The starting design is a 69-residue helical minibinder directed at FAD synthase from Candidatus Woesearchaeota.

Target sequence: MEDSRARVMVFGTFDLLHKGHLNFLSHARRYGELFVVVARDETVRDVKGITPVHDENRRLLEIEKSGLADHVLLGNHDDKFRVIEQVRPDLICLGYDQSSFTSNLEGELKRRGLKTRVIRLKPYMPHIYKSRYVRGRIGNQSLKSARPQP

Starting binder sequence: SPETLRERVEFLAKVAKVGGPISKRGAETIIRQIRETDLSEEKKKKLIKEAKKRKDGGFAERMLKVLDQ

Predicted complex (target, then binder):
Amino acid sequence: MEDSRARVMVFGTFDLLHKGHLNFLSHARRYGELFVVVARDETVRDVKGITPVHDENRRLLEIEKSGLADHVLLGNHDDKFRVIEQVRPDLICLGYDQSSFTSNLEGELKRRGLKTRVIRLKPYMPHIYKSRYVRGRIGNQSLKSARPQP
Amino acid sequence: SPETLRERVEFLAKVAKVGGPISKRGAETIIRQIRETDLSEEKKKKLIKEAKKRKDGGFAERMLKVLDQ
């Protein structure tokens, strides 16, 4: 029997887990078996110049408690691609605000012999939607056949 | 099949060394896969017991040892 669902990977800090994070994870998990990679504290400090409110172990635990992920992993500070090589995901889903993860992601995946596809998830926007978690920073509109989610 | 389960457990062992234990949802998936094999009930019970120790990073290696018995 199969259980050969596509392996879907997402990355993030996931500090102070909120509805925007949960909606992103819910969207990503529809594509398959969900691997959530939580950034290490050192990575967040180096990339964003801030210290997270919750440390990496707490942030990992909060994702696990959400019940949305099949696996929750800590990332690698020294080589962001090591976890990708170990999991060999079929799909990486990026949020609209993850520009720091690199615009050269697809090129590096190809260089490492990985056939991983990369997509960017749009905010889920119901047609009368006023929730703050999908507003703002995307460069593309995403008003489409959206329905409110409970 | 037991061979497909073994490949899955070997994968989980690699993941556990890099990222840590599997989630509750991930453990439920492997338990379902164990139940779908034609392994003996004794072996299935041992494998399920190890999968339930998912927060211990060694669970996958112990499952491999059970598969080798």
């Amino acid at each position: 029997m199969e259980d050969s669902r596509a392996r879907v990977m997402v990355f993030g800090t996931f500090d102070l887990l909120h509805k925007g994070h949960l909606n992103f994870l819910s969207h990503a998990r529809r594509y398959g078996e969900l691997f959530v990679v939580v950034a290490r504290d050192e990575t967040v400090r180096d990339v964003k110049g801030i210290t997270p409110v919750h440390d990496e172990n707490r942030r990992l635990l909060e994702i696990e408690k959400s019940g949305l992920a099949d696996h929750v992993l800590l990332g690698n500070h020294d080589d962001k691609f090591r976890v990708i090589e170990q999991v060999r995901p079929d799909l990486i889903c990026l949020g609209y605000d993850q520009s720091s993860f690199t615009s050269n992601l697809e090129g590096e995946l190809k260089r490492r012999g990985l056939k991983t596809r990369v997509i960017r998830l749009k905010p889920y926007m119901p047609h009368i939607y006023k929730s703050r978690y999908v507003r703002g920073r995307i460069g593309n509109q995403s008003l489409k056949s959206a329905r409110p989610q409970p | 099949s037991p061979e497909t389960l073994r490949e899955r457990v070997e994968f989980l062992a690699k993941v556990a060394k890099v990222g840590g234990p599997i989630s509750k949802r991930g453990a439920e998936t492997i338990i379902r896969q164990i139940r779908e094999t034609d392994l003996s009930e004794e072996k299935k019970k041992k494998l399920i017991k190890e999968a339930k120790k998912r927060k211990d990073g060694g669970f996958a290696e112990r499952m491999l040892k059970v598969l080798d018995q």

All structures here, and every gain, loss or preservation of binding, are computed rather than measured.

The binder's first helix lies against a largely hydrophobic patch. Its Phe11 rests on target Arg7, Phe35 and Val87, Val15 on target Leu73, and Val18 on target Gln86, while Arg8 forms a salt bridge with target Glu33. In the following loop, Ile22 meets target His71, and Ser23 hydrogen-bonds to the target backbone at Ala69 and Asp70. Binder Arg25, in the second helix, pairs with target Asp70, and binder Arg54, in a later loop, with target Glu64. Each round modifies the working design, the best one so far.

## Round 1: R8M and V18I

The R8M and V18I swaps compromise predicted affinity for the target, and no reliable pose emerges. Methionine cannot keep binder Arg8's salt bridge to target Glu33, and isoleucine adds bulk beside target Gln86. Either could be responsible, and both are dropped.

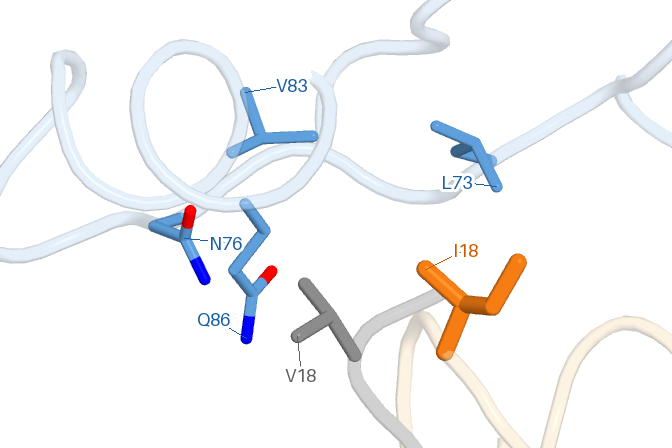
V18I is shown with the old side chain in gray, the new one in orange, and target Leu73, Asn76, Val83 and Gln86 in blue. The close-ups each come from a single predicted structure, whose polar contacts are dashed; the text goes by what most predictions agree on, which may be fewer bonds.

## Round 2: G19M, I22Q and G26H

The G19M, I22Q and G26H variant is predicted to reduce affinity, and its placement is uncertain. Binder Gly19 and Gly26 only graze the target, near Leu73 and Asp70 respectively, so large side chains may not fit. Glutamine also makes the contact with target His71 more polar.

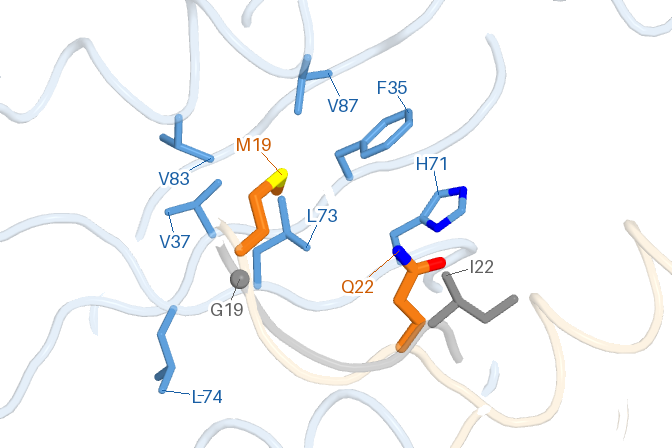
G19M and I22Q are overlaid on the earlier pose, near target His71, Leu73 and Leu74.

## Round 3: F11R

When it comes to F11R, modelled binding gets worse. The binder no longer settles into a dependable position, probably because a flexible, charged side chain replaces a ring suited to target Phe35 and Val87. Target Arg7 may also repel it.

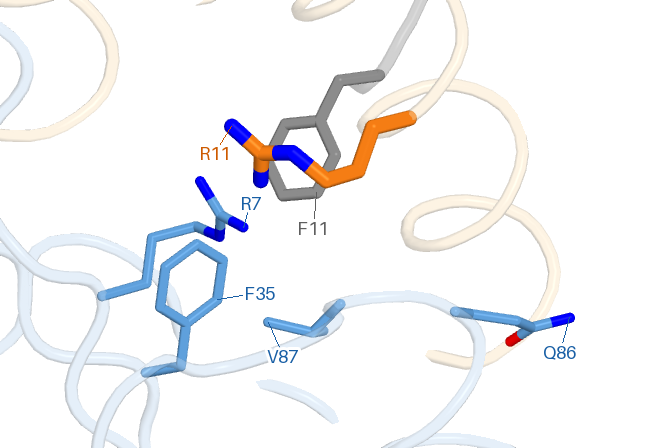
F11R is shown with target Arg7, Phe35, Gln86 and Val87.

## Round 4: L12I, S23D and R25K

With L12I, S23D and R25K in place, predicted binding falls, and the pose is unresolved. Aspartate puts a negative charge where binder Ser23 meets target Asp70, a plausible source of repulsion. The swaps at binder Leu12, which brushes target His71, and at the salt-bridging Arg25 may also contribute.

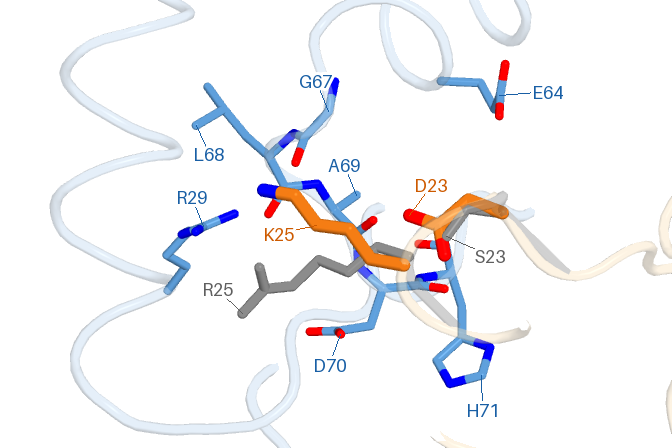
S23D and R25K are overlaid on the earlier pose, near target Glu64, Ala69 and Asp70.

## Round 5: F11W and R54K

The F11W and R54K swaps lower computed affinity and leave no trustworthy pose. Both are conservative, but tryptophan may be too large for the site at target Phe35, and lysine may reach target Glu64 less well than arginine. The starting sequence remains the working design.

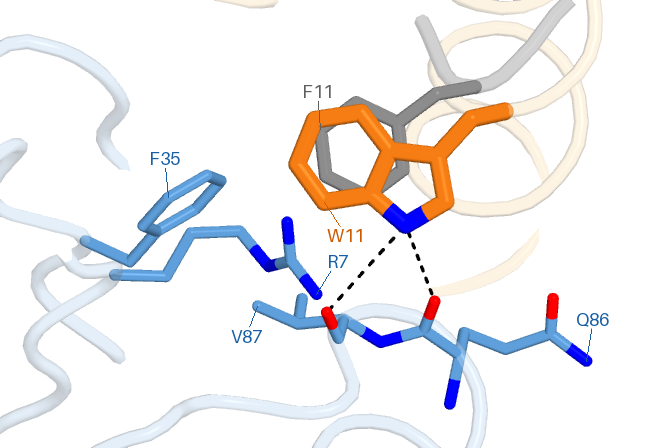
F11W is shown with target Arg7, Phe35, Gln86 and Val87.

## Round 6: L5A

For the modelled complex, L5A is a strongly affinity-enhancing change, and it enters the working design. Neither leucine nor alanine at this first-helix position makes lasting contact with the target. Elsewhere, binder Leu12 now packs against target His71, and binder Val15 against target Gln86 and Val87. Binder Ile22 leaves target His71, and Ser23 loses its bonds to the target backbone.

The effect appears indirect, perhaps because a smaller side chain lets the helix seat differently, but the contacts do not establish the cause.

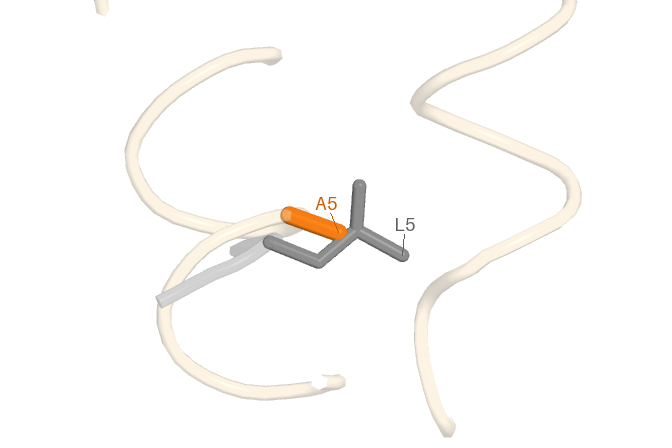
L5A is shown, with no target residue close enough to draw.

## Round 7: F11I and R25G

For F11I with R25G, predicted binding gets much worse, and the binder cannot be placed with confidence. Isoleucine is hydrophobic but lacks the flat ring that lies on target Phe35. Glycine may loosen the second helix where the backbone of binder Arg25 now bonds to target Glu64. Their effects cannot be separated.

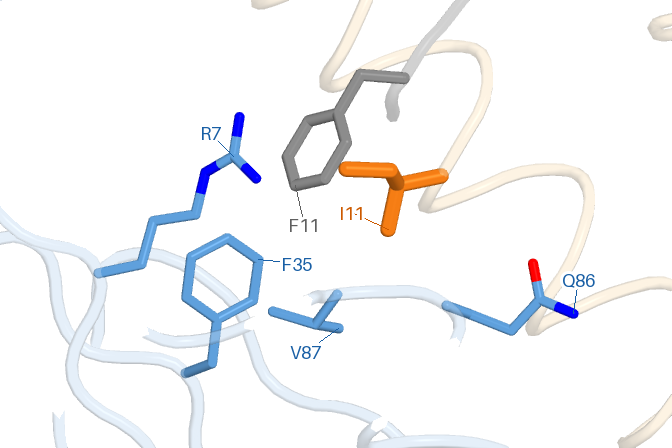
F11I is shown with target Arg7, Phe35, Gln86 and Val87.

## Round 8: G19S

With G19S in place, computed binding stays about level. At the end of the first helix, glycine's backbone hydrogen bond with target Leu74 gives way to one between serine's backbone and target Arg40, and binder Arg25 gains packing on target Glu64. This looks like an even exchange, and the swap is not kept.

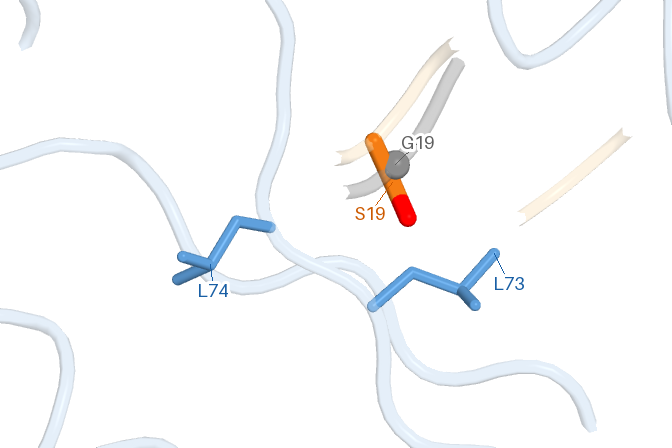
G19S is shown with target Leu73 and Leu74.

## Round 9: R25K

The R25K swap weakens predicted affinity. Binder Arg25 bonds through its backbone to target Glu64, whereas lysine hardly reaches that residue. Since the charge is unchanged, the loss may reflect how the side chain positions the start of the second helix.

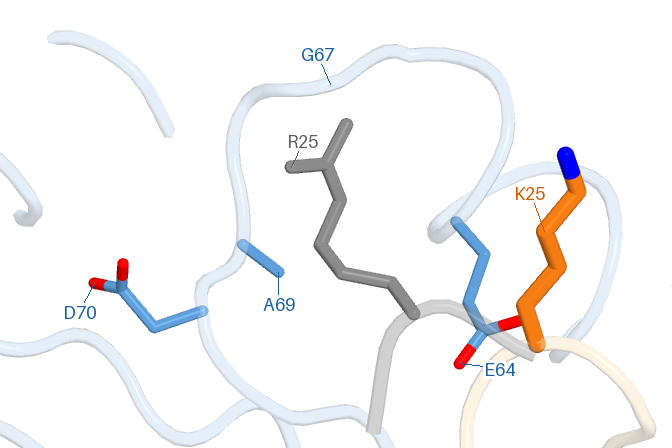
R25K is shown with target Glu64, Gly67, Ala69 and Asp70.

## Round 10: F11R

Applied to the design carrying L5A, F11R is predicted to be a strongly affinity-reducing change. No credible pose remains, suggesting that the binder still depends on Phe11 lying against target Arg7, Phe35 and Val87.

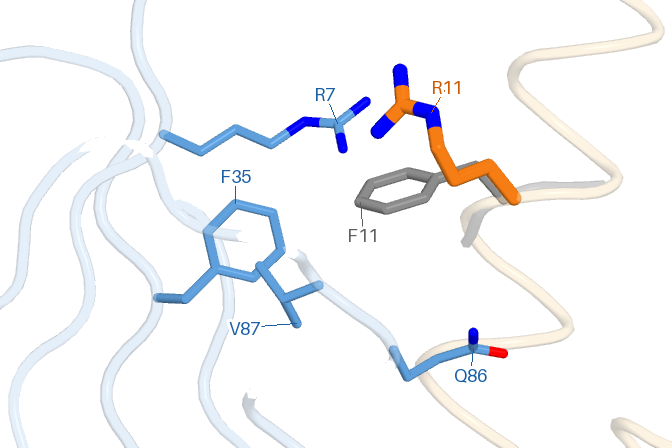
F11R is overlaid on the earlier pose, near target Arg7, Phe35 and Val87.

## Round 11: F11R, R35E and T37S

When F11R comes with R35E and T37S, modelled binding gets much worse, again without a clear pose. Binder Arg35 and Thr37 have no persistent target contacts, and round 10 shows that F11R alone suffices for a large predicted loss.

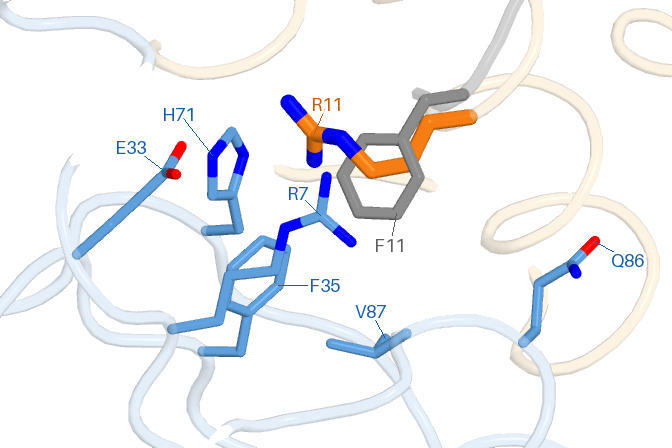
F11R is overlaid on the earlier pose, near target Arg7, Glu33, Phe35 and Val87.

## Round 12: F11R, P21V and K24P

With F11R, P21V and K24P in place, expected binding falls. The binder shifts, and Arg11 lies against the like-charged target Arg88 instead of the hydrophobic patch. Binder Pro24, which has no amide hydrogen, loses the backbone bond to target Glu64.

In the loop, binder Val21 trades proline's contact with target Leu74 for Leu60, Glu64 and Val72, including a backbone bond with Val72. These new contacts apparently do not cover the losses.

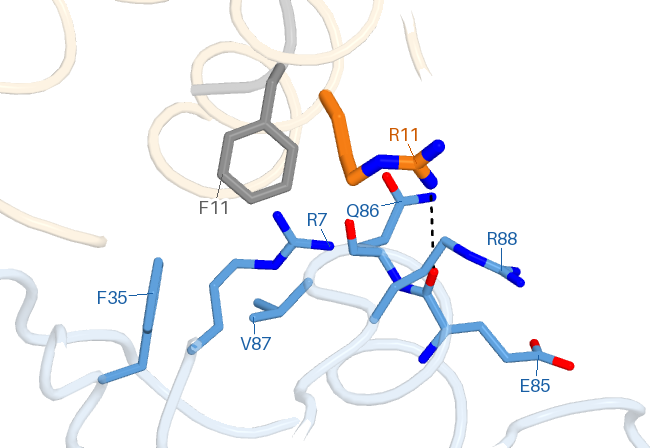
F11R is shown with target Arg7, Phe35, Val87 and Arg88.

## Round 13: R8H, F11W and G19L

The R8H, F11W and G19L swaps severely compromise predicted affinity, leaving the arrangement of the complex in doubt. All alter first-helix contacts. Histidine is unlikely to preserve the salt bridge to target Glu33, tryptophan may crowd target Phe35, and leucine may obstruct the backbone's approach to target Leu74.

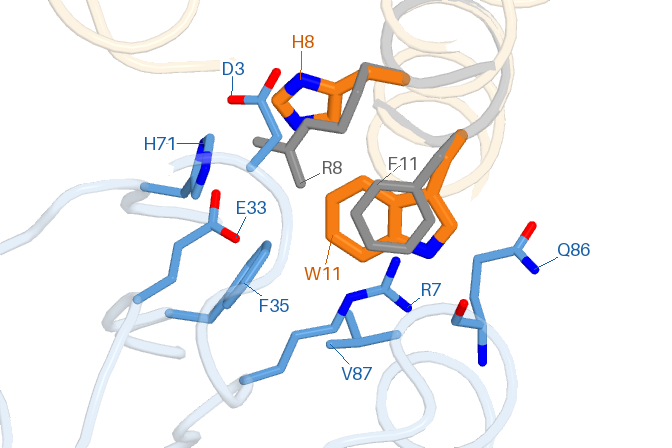
F11W and R8H are overlaid on the earlier pose, near target Asp3, Arg7, Glu33 and Phe35.

## Round 14: A13K, G19S and K45E

The A13K, G19S and K45E variant sharply reduces computed affinity and has no reliable pose. G19S alone is about neutral, which points to the other swaps or to the combination. Neither binder Ala13 nor Lys45 steadily touches the target, so the contacts leave this loss unexplained.

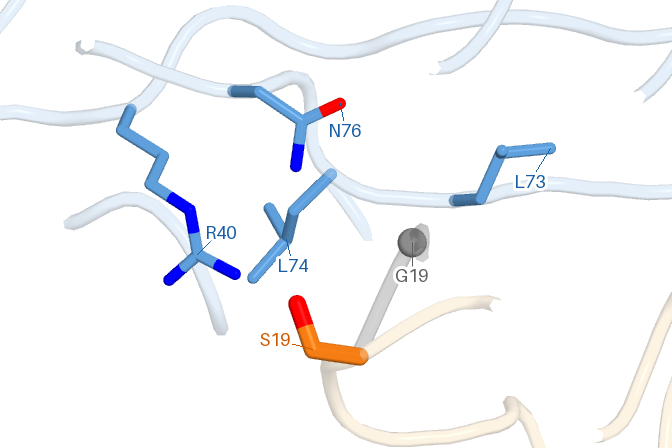
G19S is overlaid on the earlier pose, near target Arg40, Leu73, Leu74 and Asn76.

## Round 15: G19S and K24G

When it comes to G19S with K24G, predicted binding gets better. Binder Ser19 packs against target Leu73, bonds through its hydroxyl to the backbone of target Leu74, and bonds through its own backbone to target Arg40. Binder Gly24 retains the backbone bond to target Glu64.

Because serine alone brings no clear gain, glycine may help by letting the neighboring loop settle, although K24G is not tested separately. Both swaps join L5A in the working design.

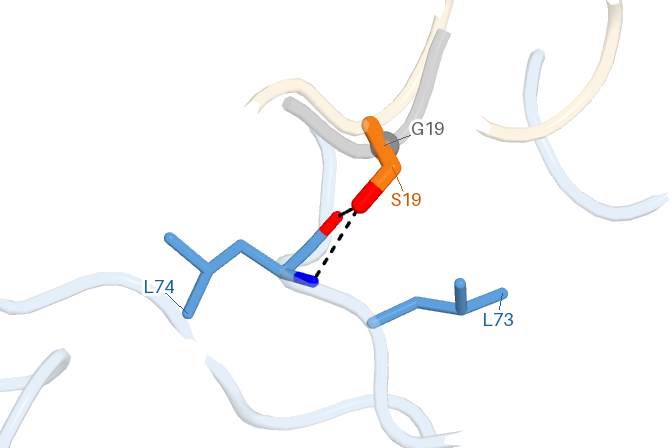
G19S is shown with target Leu73 and Leu74.

## Round 16: F11R, P21V and K45E

With F11R, P21V and K45E in place, modelled binding falls. Binder Arg11 still touches target Arg7 and Val87, but loses Phe35 and sits near the positive charges of target Arg7 and Arg88, which is the likeliest cost. Binder Val21 adds target Leu60 to the Leu74 contact, while Glu45 makes no lasting contact. None of these swaps is retained.

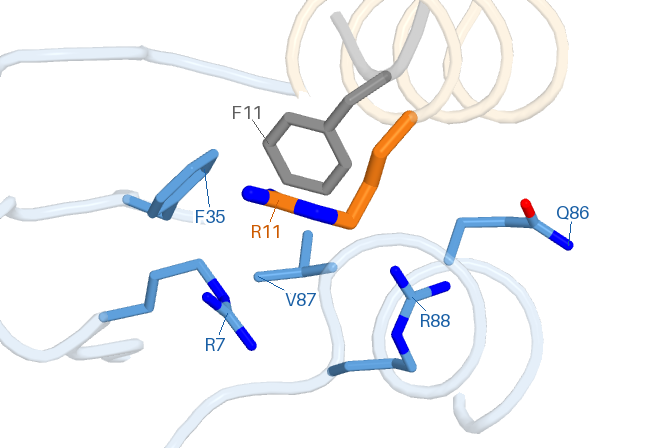
F11R is shown with target Arg7, Phe35, Val87 and Arg88.

## Round 17: P21V, R25K and E36S

The P21V, R25K and E36S swaps greatly boost predicted affinity, and all are kept. Binder Val21 covers target Leu73 as well as Leu74, extending the hydrophobic contact. Binder Lys25 gives up arginine's hydrogen bonds to target Glu64, Gly67 and Ala69 for packing and a salt bridge with target Asp70. Binder position 36 has no steady contact before or after.

No single swap can take the credit. R25K alone is unfavorable in round 9, where it forms no such bridge, so its value probably depends on its neighbors.

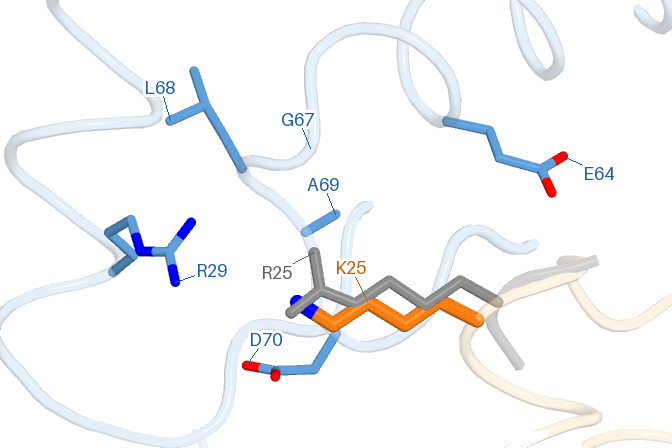
R25K is shown with target Arg29, Glu64, Gly67, Ala69 and Asp70.

## The resulting design and its interface

The best design overall comes from round 17 and carries L5A, G19S, P21V, K24G, R25K and E36S. It is predicted to bind far better than the start, with a confidently modelled interface.

Final binder sequence: SPETARERVEFLAKVAKVSGVISGKGAETIIRQIRSTDLSEEKKKKLIKEAKKRKDGGFAERMLKVLDQ

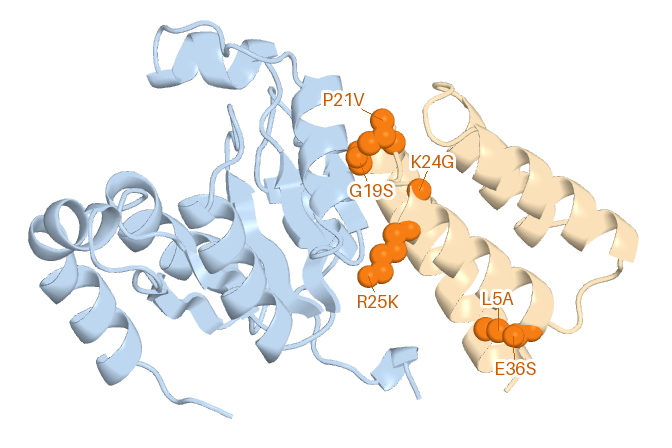
The final complex is shown with the target in pale blue, the binder in pale orange, and side chains that differ from the start as orange spheres.

The predictions favor a hydrophobic face on the binder's first helix, with Phe11 on target Arg7, Phe35 and Val87, Leu12 on target His71, and Val15 and Val18 around target Leu73, Val83 and Gln86. Away from the interface, they favor alanine over leucine at binder position 5.

Around the loop, they favor a combination of compact residues. Binder Ser19 and Ser23 hydrogen-bond to the target strand at Leu74 and Val72, Val21 covers that strand's leucines, and Gly24 offers its backbone to target Glu64. Positive side chains meet the surrounding acids: binder Arg8 pairs with target Asp3 and Glu33, Lys25 with target Asp70, Arg32 with target Glu2, and Arg54 with target Glu64.

The clearest thing to avoid is arginine at binder position 11. Isoleucine or tryptophan there, bulky residues at 19, aspartate at 23, proline at 24 and replacement of Arg8 also accompany weaker predicted binding, though each is tested only alongside other swaps.